Client: How does a minibinder grip a site that mixes greasy side chains with polar loop backbone, which needs hydrogen-bond partners? The target is a DUF1488 family protein, possibly one domain of it.

Target: MRIREDKYWEWADAGLHSRSHDEVLSDGTSIDVQVRLSRTGATQLFLGVYARHGKALLEEYYPTRPSESMSRALVWGVDRARAMVAELQPEEPLALLRRA

Starting binder: NPLEGKHFTREEVREYFERMLAFFRRYVAGEAVDELERLVDAVFALADENQLNGALTMAYDEYEDALKDPGLAAEAVRQITRFLRGQVRKLRAQ

Predicted complex (target, then binder):
């Protein structure tokens, strides 16, 4: 279970539908990246990184991604979340070779 | 989430939330579930059917974790409560 913090609750909107990327890494760290269109058609992006016990390590949201499709923003968000995981948790060399 | 991609009537959404609340009352302090129930009622008073389906889908993610592990039920109630409180605030501001 992910324990969401303020940025997620600012993001959350019951009236909008999101596309999601959900990923759990070998050490139990999880990544949640979501994209949607706002009511005015702007691409919006949320990304979160959570420890294996659910504590939020990082939450970011972008109310507008100028000139980006949802697909492009999703790719960018996943790449950013993965980069942030590497920064927060220095990887062991063998762990890099065994990514799931 | 088995509910994603599906559309439920307001009555069906109500039934899902009632089942969630009944489950939570078995594992979580009554005061916390009473607060959650008040927020569910507020969402039903304010939201349209699309917003109700979205609320159900998001709440169901937390509920499903608690079904698999009832030790998570109290945290699931806190998370759904924070979510619905935020949605009620947004709906009242419209």
């Amino acid at each position: 279970m992910r324990i969401r913090e303020d940025k997620y609750w600012e993001w959350a909107d019951a009236g909008l539908h999101s596309r999601s990327h959900d990923e759990v890494l070998s050490d139990g760290t999880s990544i949640d990246v979501q994209v949607r269109l706002s009511r005015t058609g702007a691409t919006q992006l949320f990304l979160g990184v959570y420890a294996r016990h659910g504590k939020a390590l990082l939450e970011e949201y972008y109310p507008t991604r100028p000139s980006e499709s949802m697909s492009r923003a999703l790719v960018w968000g996943v790449d950013r979340a993965r980069a942030m995981v590497a920064e927060l948790q220095p990887e062991e060399p063998l762990a890099l070779l065994r990514r799931a | 989430n088995p509910l994603e991609g599906k559309h439920f009537t307001r009555e069906e959404v109500r039934e899902y939330f009632e089942r969630m609340l009944a489950f939570f009352r078995r594992y979580v302090a009554g005061e916390a579930v009473d607060e959650l129930e008040r927020l569910v009622d507020a969402v039903f008073a304010l939201a349209d059917e699309n917003q109700l389906n979205g609320a159900l889908t998001m709440a169901y993610d937390e509920y499903e974790d608690a079904l698999k592990d009832p030790g998570l039920a109290a945290e699931a109630v806190r998370q759904i409560t924070r979510f619905l409180r935020g949605q009620v605030r947004k709906l009242r501001a419209q």

Consultant: The target offers a short helix bearing Tyr8 and Trp9, between loops at Met1 to Arg4 and Ala12 to Gly15. The binder meets them with helices 3 and 4. All structures and binding effects here are computed, not measured. Each variant alters the best binder so far, the parent sequence.

Client: What about lysine in place of Glu75, with methionine in place of Phe83?

Consultant: Glu75 rests against target Met1 and Ile3, and Phe83 against target Trp9 and Ala12. Predicted binding is essentially unchanged. Lysine keeps Ile3 and methionine keeps Trp9, while binder Arg82 gains a salt bridge to target Glu5, perhaps offsetting lost packing. The parent sequence stays.

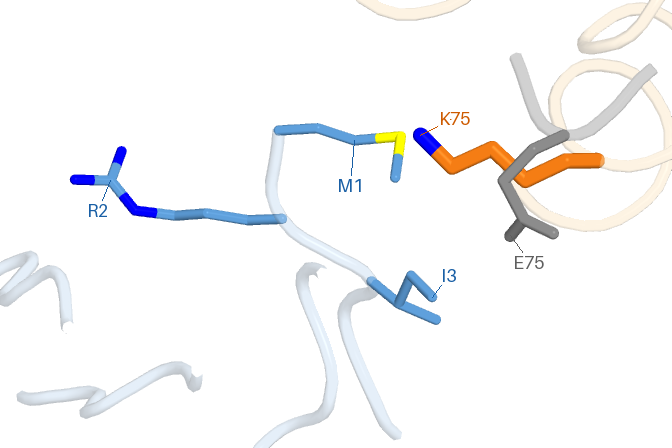
Lysine (orange) in place of Glu75 (gray), with target Met1, Arg2 and Ile3 (blue). These views use one predicted model apiece and draw its polar contacts as dashes; some don't hold up in repeat predictions, and the text doesn't count them.

Client: And glutamate in place of Asp65?

Consultant: Asp65 touches target Met1. The variant scores level with the parent sequence and is not kept. The longer acid preserves both charge and contact.

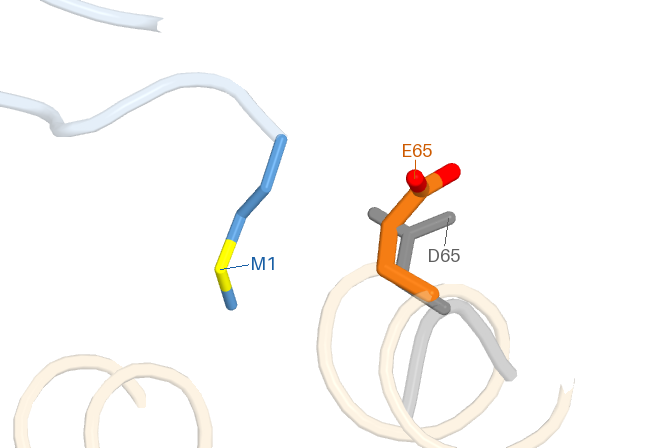
Glutamate in place of Asp65, beside target Met1.

Client: Tyrosine in place of Arg82?

Consultant: On the target, Arg82 hydrogen-bonds to Arg4's backbone, pairs with Asp6 and lies against Trp9. Predicted binding is reduced. No reliable pose emerges, but a bulky neutral ring may fit poorly here.

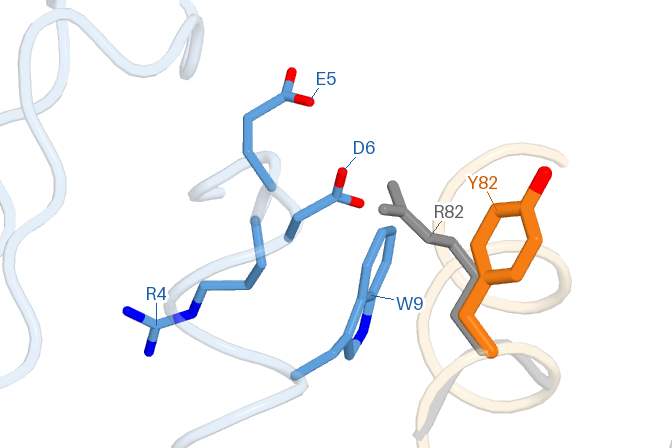
Tyrosine in place of Arg82, near target Arg4, Asp6 and Trp9.

Client: What does lysine in place of Glu75 do alone?

Consultant: Replacing this neighbor of target Met1 and Ile3 is predicted to weaken binding. The geometry is uncertain. Charge reversal may hurt, though the contacts do not explain why it is tolerated alongside methionine at binder position 83.

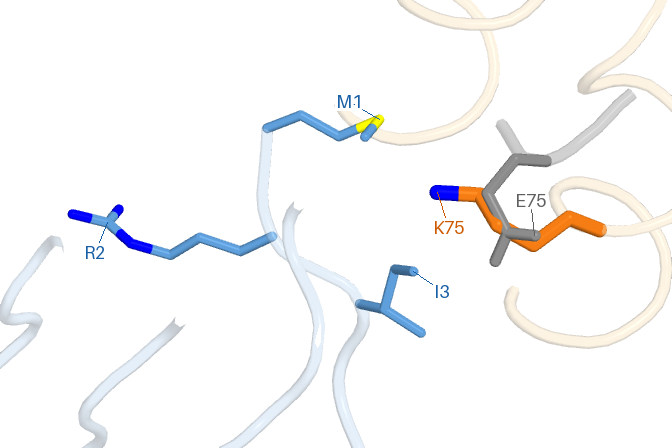
Lysine in place of Glu75, near target Met1 and Ile3.

Client: Tyrosine in place of Gly54?

Consultant: Gly54, in helix 3, grazes target Ala14. This variant is expected to be a much weaker binder. It cannot be placed confidently; there is probably no room for a ring where glycine has only hydrogen.

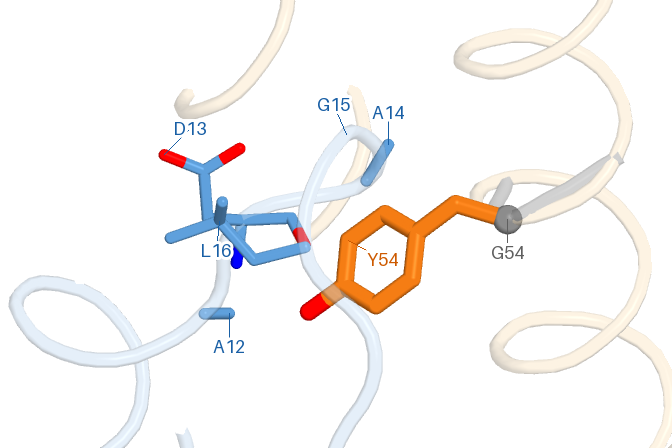
Tyrosine in place of Gly54, overlaid on the parent pose near target Ala14 and Gly15.

Client: Isoleucine in place of Met58, with tyrosine in place of Glu62?

Consultant: Met58 contacts target Tyr8 and Ala12, while Glu62 hardly reaches target Met1 and Arg2. Predicted binding is greatly improved, and this becomes the parent sequence. Tyr62 lies against Met1, whereas Ile58 only brushes Tyr8. Covering methionine with an aromatic ring plausibly helps, but neither substitution is tested alone.

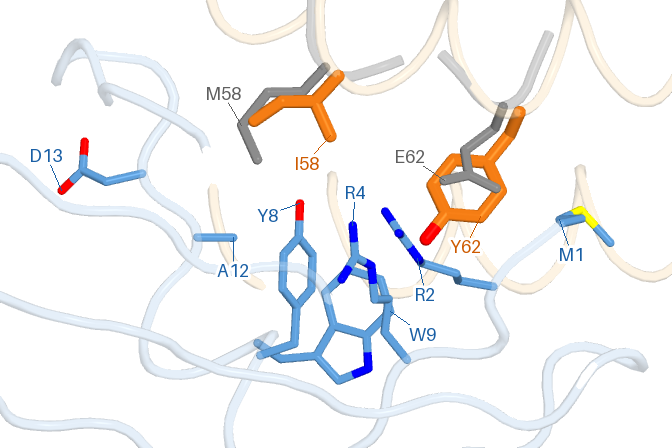
Isoleucine in place of Met58 and tyrosine in place of Glu62, with target Met1, Arg2 and Tyr8.

Client: Alanine in place of Glu75, with tyrosine in place of Ala76?

Consultant: Glu75 meets target Met1 and Ile3, and Ala76 just reaches Met1. The pair scores far below the parent sequence. With no dependable pose, lost packing and crowding are both possible causes.

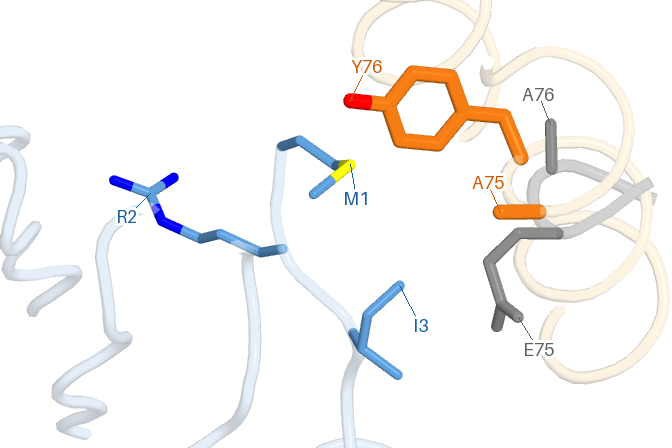
Alanine in place of Glu75 and tyrosine in place of Ala76, near target Met1 and Ile3.

Client: Lysine in place of Leu72, with histidine in place of Arg82?

Consultant: Leu72 touches target Met1; Arg82 engages target Asp6 and Trp9. Predicted binding is about the same, so neither is adopted. Lysine still meets Met1 and histidine still meets Trp9, suggesting that packing matters more than the lost salt bridge.

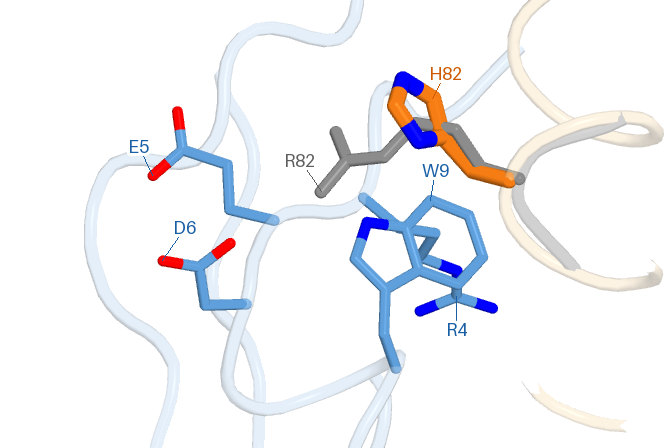
Histidine in place of Arg82, near target Asp6 and Trp9.

Client: Methionine in place of Gly54, with asparagine in place of Lys90?

Consultant: Gly54 skims target Ala14, and Lys90 hydrogen-bonds to the backbone of target Glu10 and Ala12. The combination is computed to be highly unfavorable. Its placement is unclear: methionine may crowd the loop, or asparagine may fall short of it.

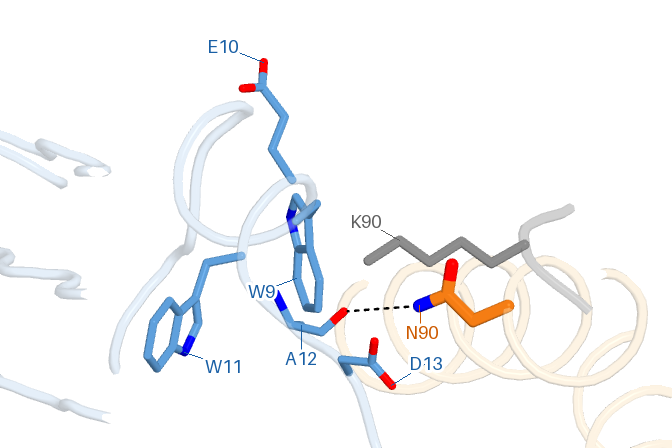
Asparagine in place of Lys90, near target Glu10 and Ala12.

Client: Phenylalanine in place of Ala76?

Consultant: Ala76 lightly touches target Met1. Predicted binding is sharply reduced. There is no trustworthy pose, but both variants with a ring here fare badly, suggesting tight space.

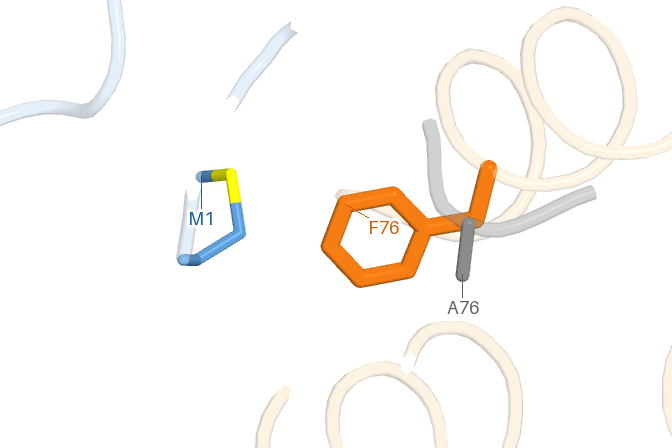
Phenylalanine in place of Ala76, beside target Met1.

Client: Threonine in place of Leu72, with aspartate in place of Gln79?

Consultant: Leu72 contacts target Met1. Gln79 sits against target Ile3 and Trp9 and hydrogen-bonds to Arg4's backbone. The variant scores far below the parent sequence. Its arrangement is unresolved; either shorter side chain might lose reach, and aspartate brings charge beside nonpolar groups.

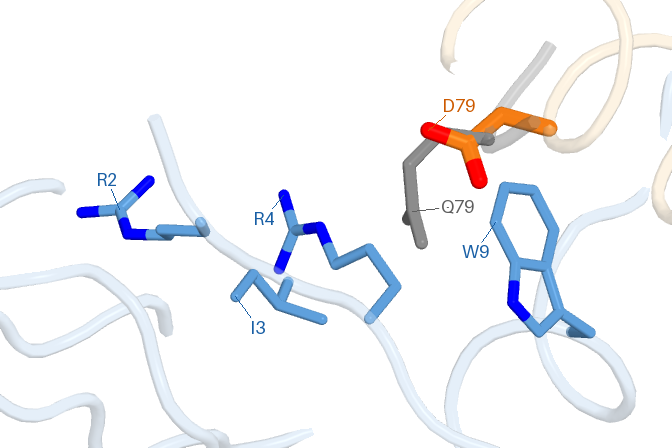
Aspartate in place of Gln79, near target Ile3, Arg4 and Trp9.

Client: Glutamate in place of Asp65, on the present parent sequence?

Consultant: Asp65 still borders target Met1. Predicted binding is again about unchanged, and aspartate stays. Glutamate makes the same contact, so extra length apparently adds little.

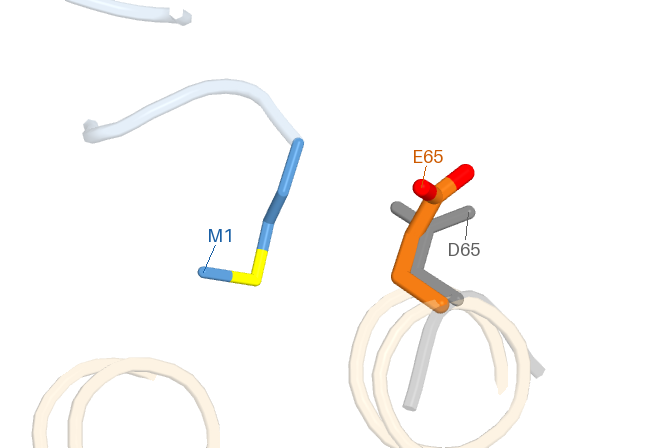
Glutamate in place of Asp65, with target Met1.

Client: Histidine in place of Lys90?

Consultant: Lys90 donates hydrogen bonds to the backbone of target Glu10 and Ala12. The substitution is predicted to weaken binding. Histidine makes neither bond and only grazes Ala12, probably lacking lysine's reach.

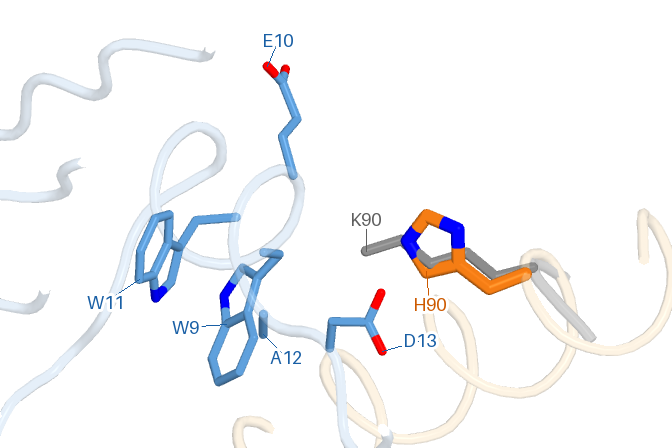
Histidine in place of Lys90, near target Glu10 and Ala12.

Client: Valine in place of Arg82, with isoleucine in place of Phe83?

Consultant: Both original residues press against target Trp9; Arg82 also pairs with target Asp6, and Phe83 meets target Ala12. This is expected to be a far weaker binder. No pose is convincing, but these beta-branched residues may cover Trp9 poorly and suit a helix less well.

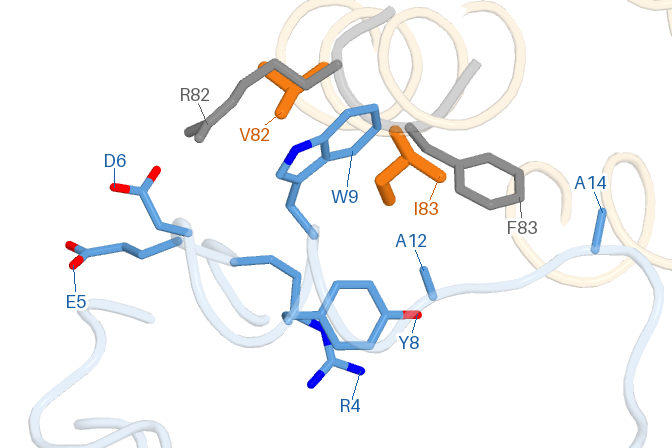
Valine in place of Arg82 and isoleucine in place of Phe83, near target Asp6, Trp9 and Ala12.

Client: Glutamate in place of Gln79?

Consultant: Gln79 engages target Ile3, Trp9 and Arg4's backbone. Predicted binding is reduced. Glutamate keeps Ile3 and the hydrogen bond but loses Trp9, and binder Arg82 loses its salt bridge. The shapes are similar, so charge is the likely cause.

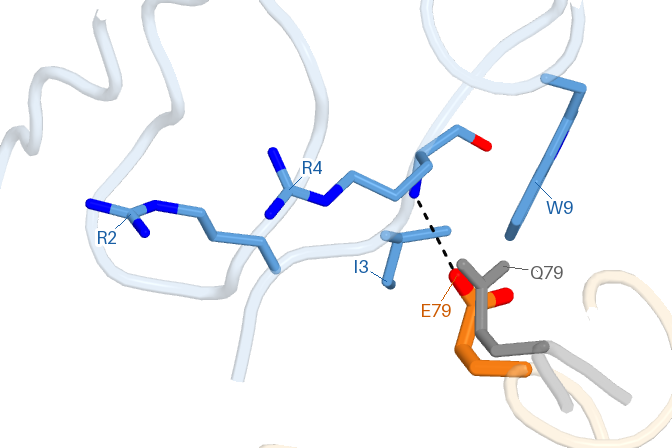
Glutamate in place of Gln79, near target Ile3, Arg4 and Trp9.

Client: Isoleucine in place of Phe83, by itself?

Consultant: Phe83 covers target Trp9 and Ala12. The substitution is computed to be strongly unfavorable. Isoleucine touches target Tyr8 instead, while binder Gln79 loses Trp9 and Arg82 its salt bridge. Since flexible methionine keeps Trp9 in the earlier pair, reach and shape probably matter more than aromaticity.

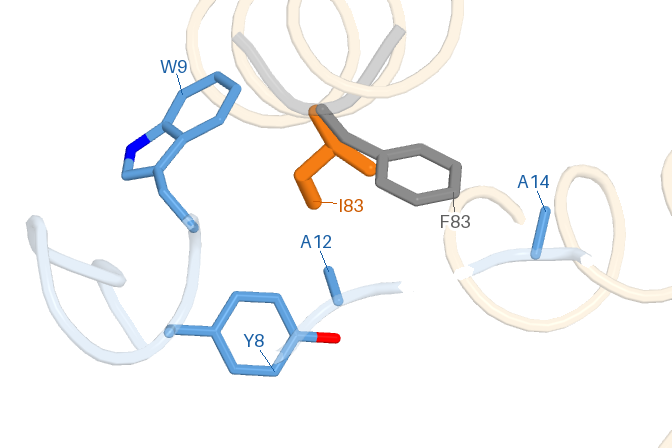
Isoleucine in place of Phe83, near target Tyr8, Trp9 and Ala12.

Client: Threonine in place of Gln51?

Consultant: Gln51, in helix 3, scarcely meets target Ala14 and Gly15. Predicted binding is improved, and threonine joins the parent sequence. It nestles against both residues, so a compact side chain seems to suit this loop.

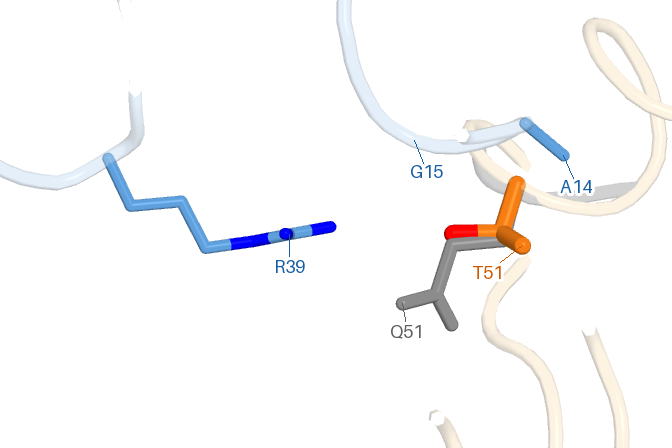
Threonine in place of Gln51, near target Ala14 and Gly15.

Client: Phenylalanine in place of Ile58?

Consultant: Ile58 only brushes target Tyr8. The substitution is predicted to strengthen binding and is carried forward. Phe58 contacts target Tyr8 and Trp9, while binder Tyr62 gains target Arg2 and Phe83 gains target Ala14. This packing apparently outweighs losing Arg82's salt bridge and Lys90's bond to target Glu10.

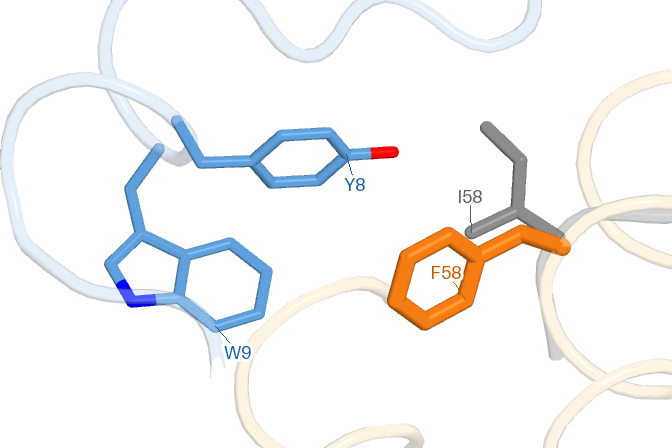
Phenylalanine in place of Ile58, with target Tyr8 and Trp9.

Client: Valine in place of Phe58, with arginine in place of Gln87?

Consultant: Phe58 meets target Tyr8 and Trp9. Gln87 lies along target Asp13 and Ala14, hydrogen-bonding to the backbone of Ala12 and Ala14. The variant scores far below the parent sequence. Without a credible pose, lost aromatic packing and disrupted hydrogen bonds cannot be told apart.

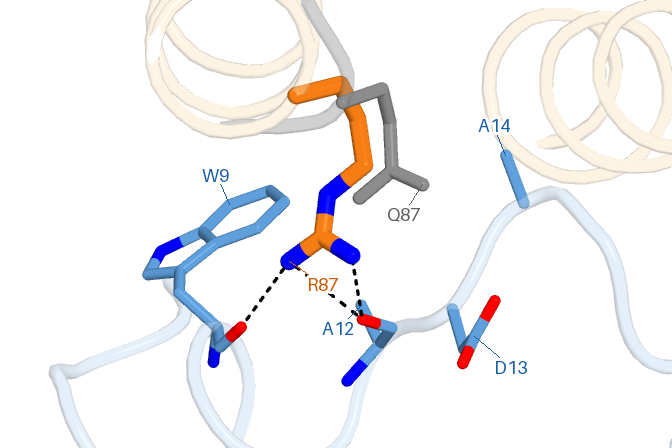
Arginine in place of Gln87, near target Ala12, Asp13 and Ala14.

Client: Which design ranks highest?

Consultant: The one carrying Thr51, Phe58 and Tyr62, which has a confidently modelled interface and is expected to be a much stronger binder than the start: NPLEGKHFTREEVREYFERMLAFFRRYVAGEAVDELERLVDAVFALADENTLNGALTFAYDYYEDALKDPGLAAEAVRQITRFLRGQVRKLRAQ

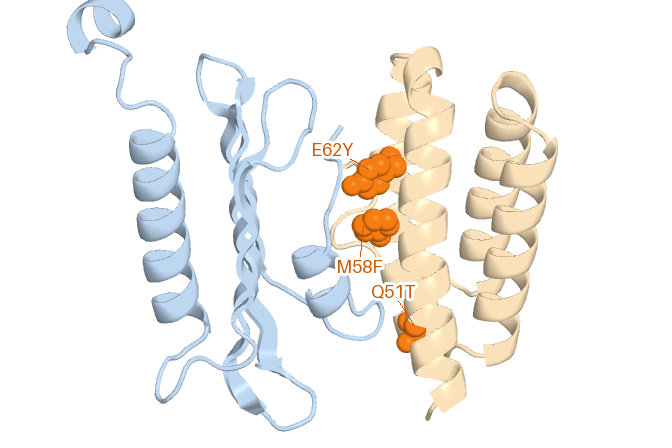
The final complex, with the target pale blue, the binder pale orange and side chains differing from the start as orange spheres.

Client: What does this target want from a binder?

Consultant: The predictions favor broad packing around target Tyr8 and Trp9, from binder Phe58 and Phe83, and cover for target Met1, from binder Tyr62, Asp65, Leu72 and Glu75. Compact Thr51 suits the target's Ala14 loop. Binder Asn50, Gln79, Gln87 and Lys90 hydrogen-bond to target backbone, with neutral glutamine preferred at 79 and long lysine at 90; Asn50 and Gln87 are not tested individually. At binder position 82, touching Trp9 seems more important than a salt bridge.

They disfavor bulk at binder positions 54 and 76, acids at 79, tyrosine at 82, isoleucine at 83 and a lone charge reversal at 75.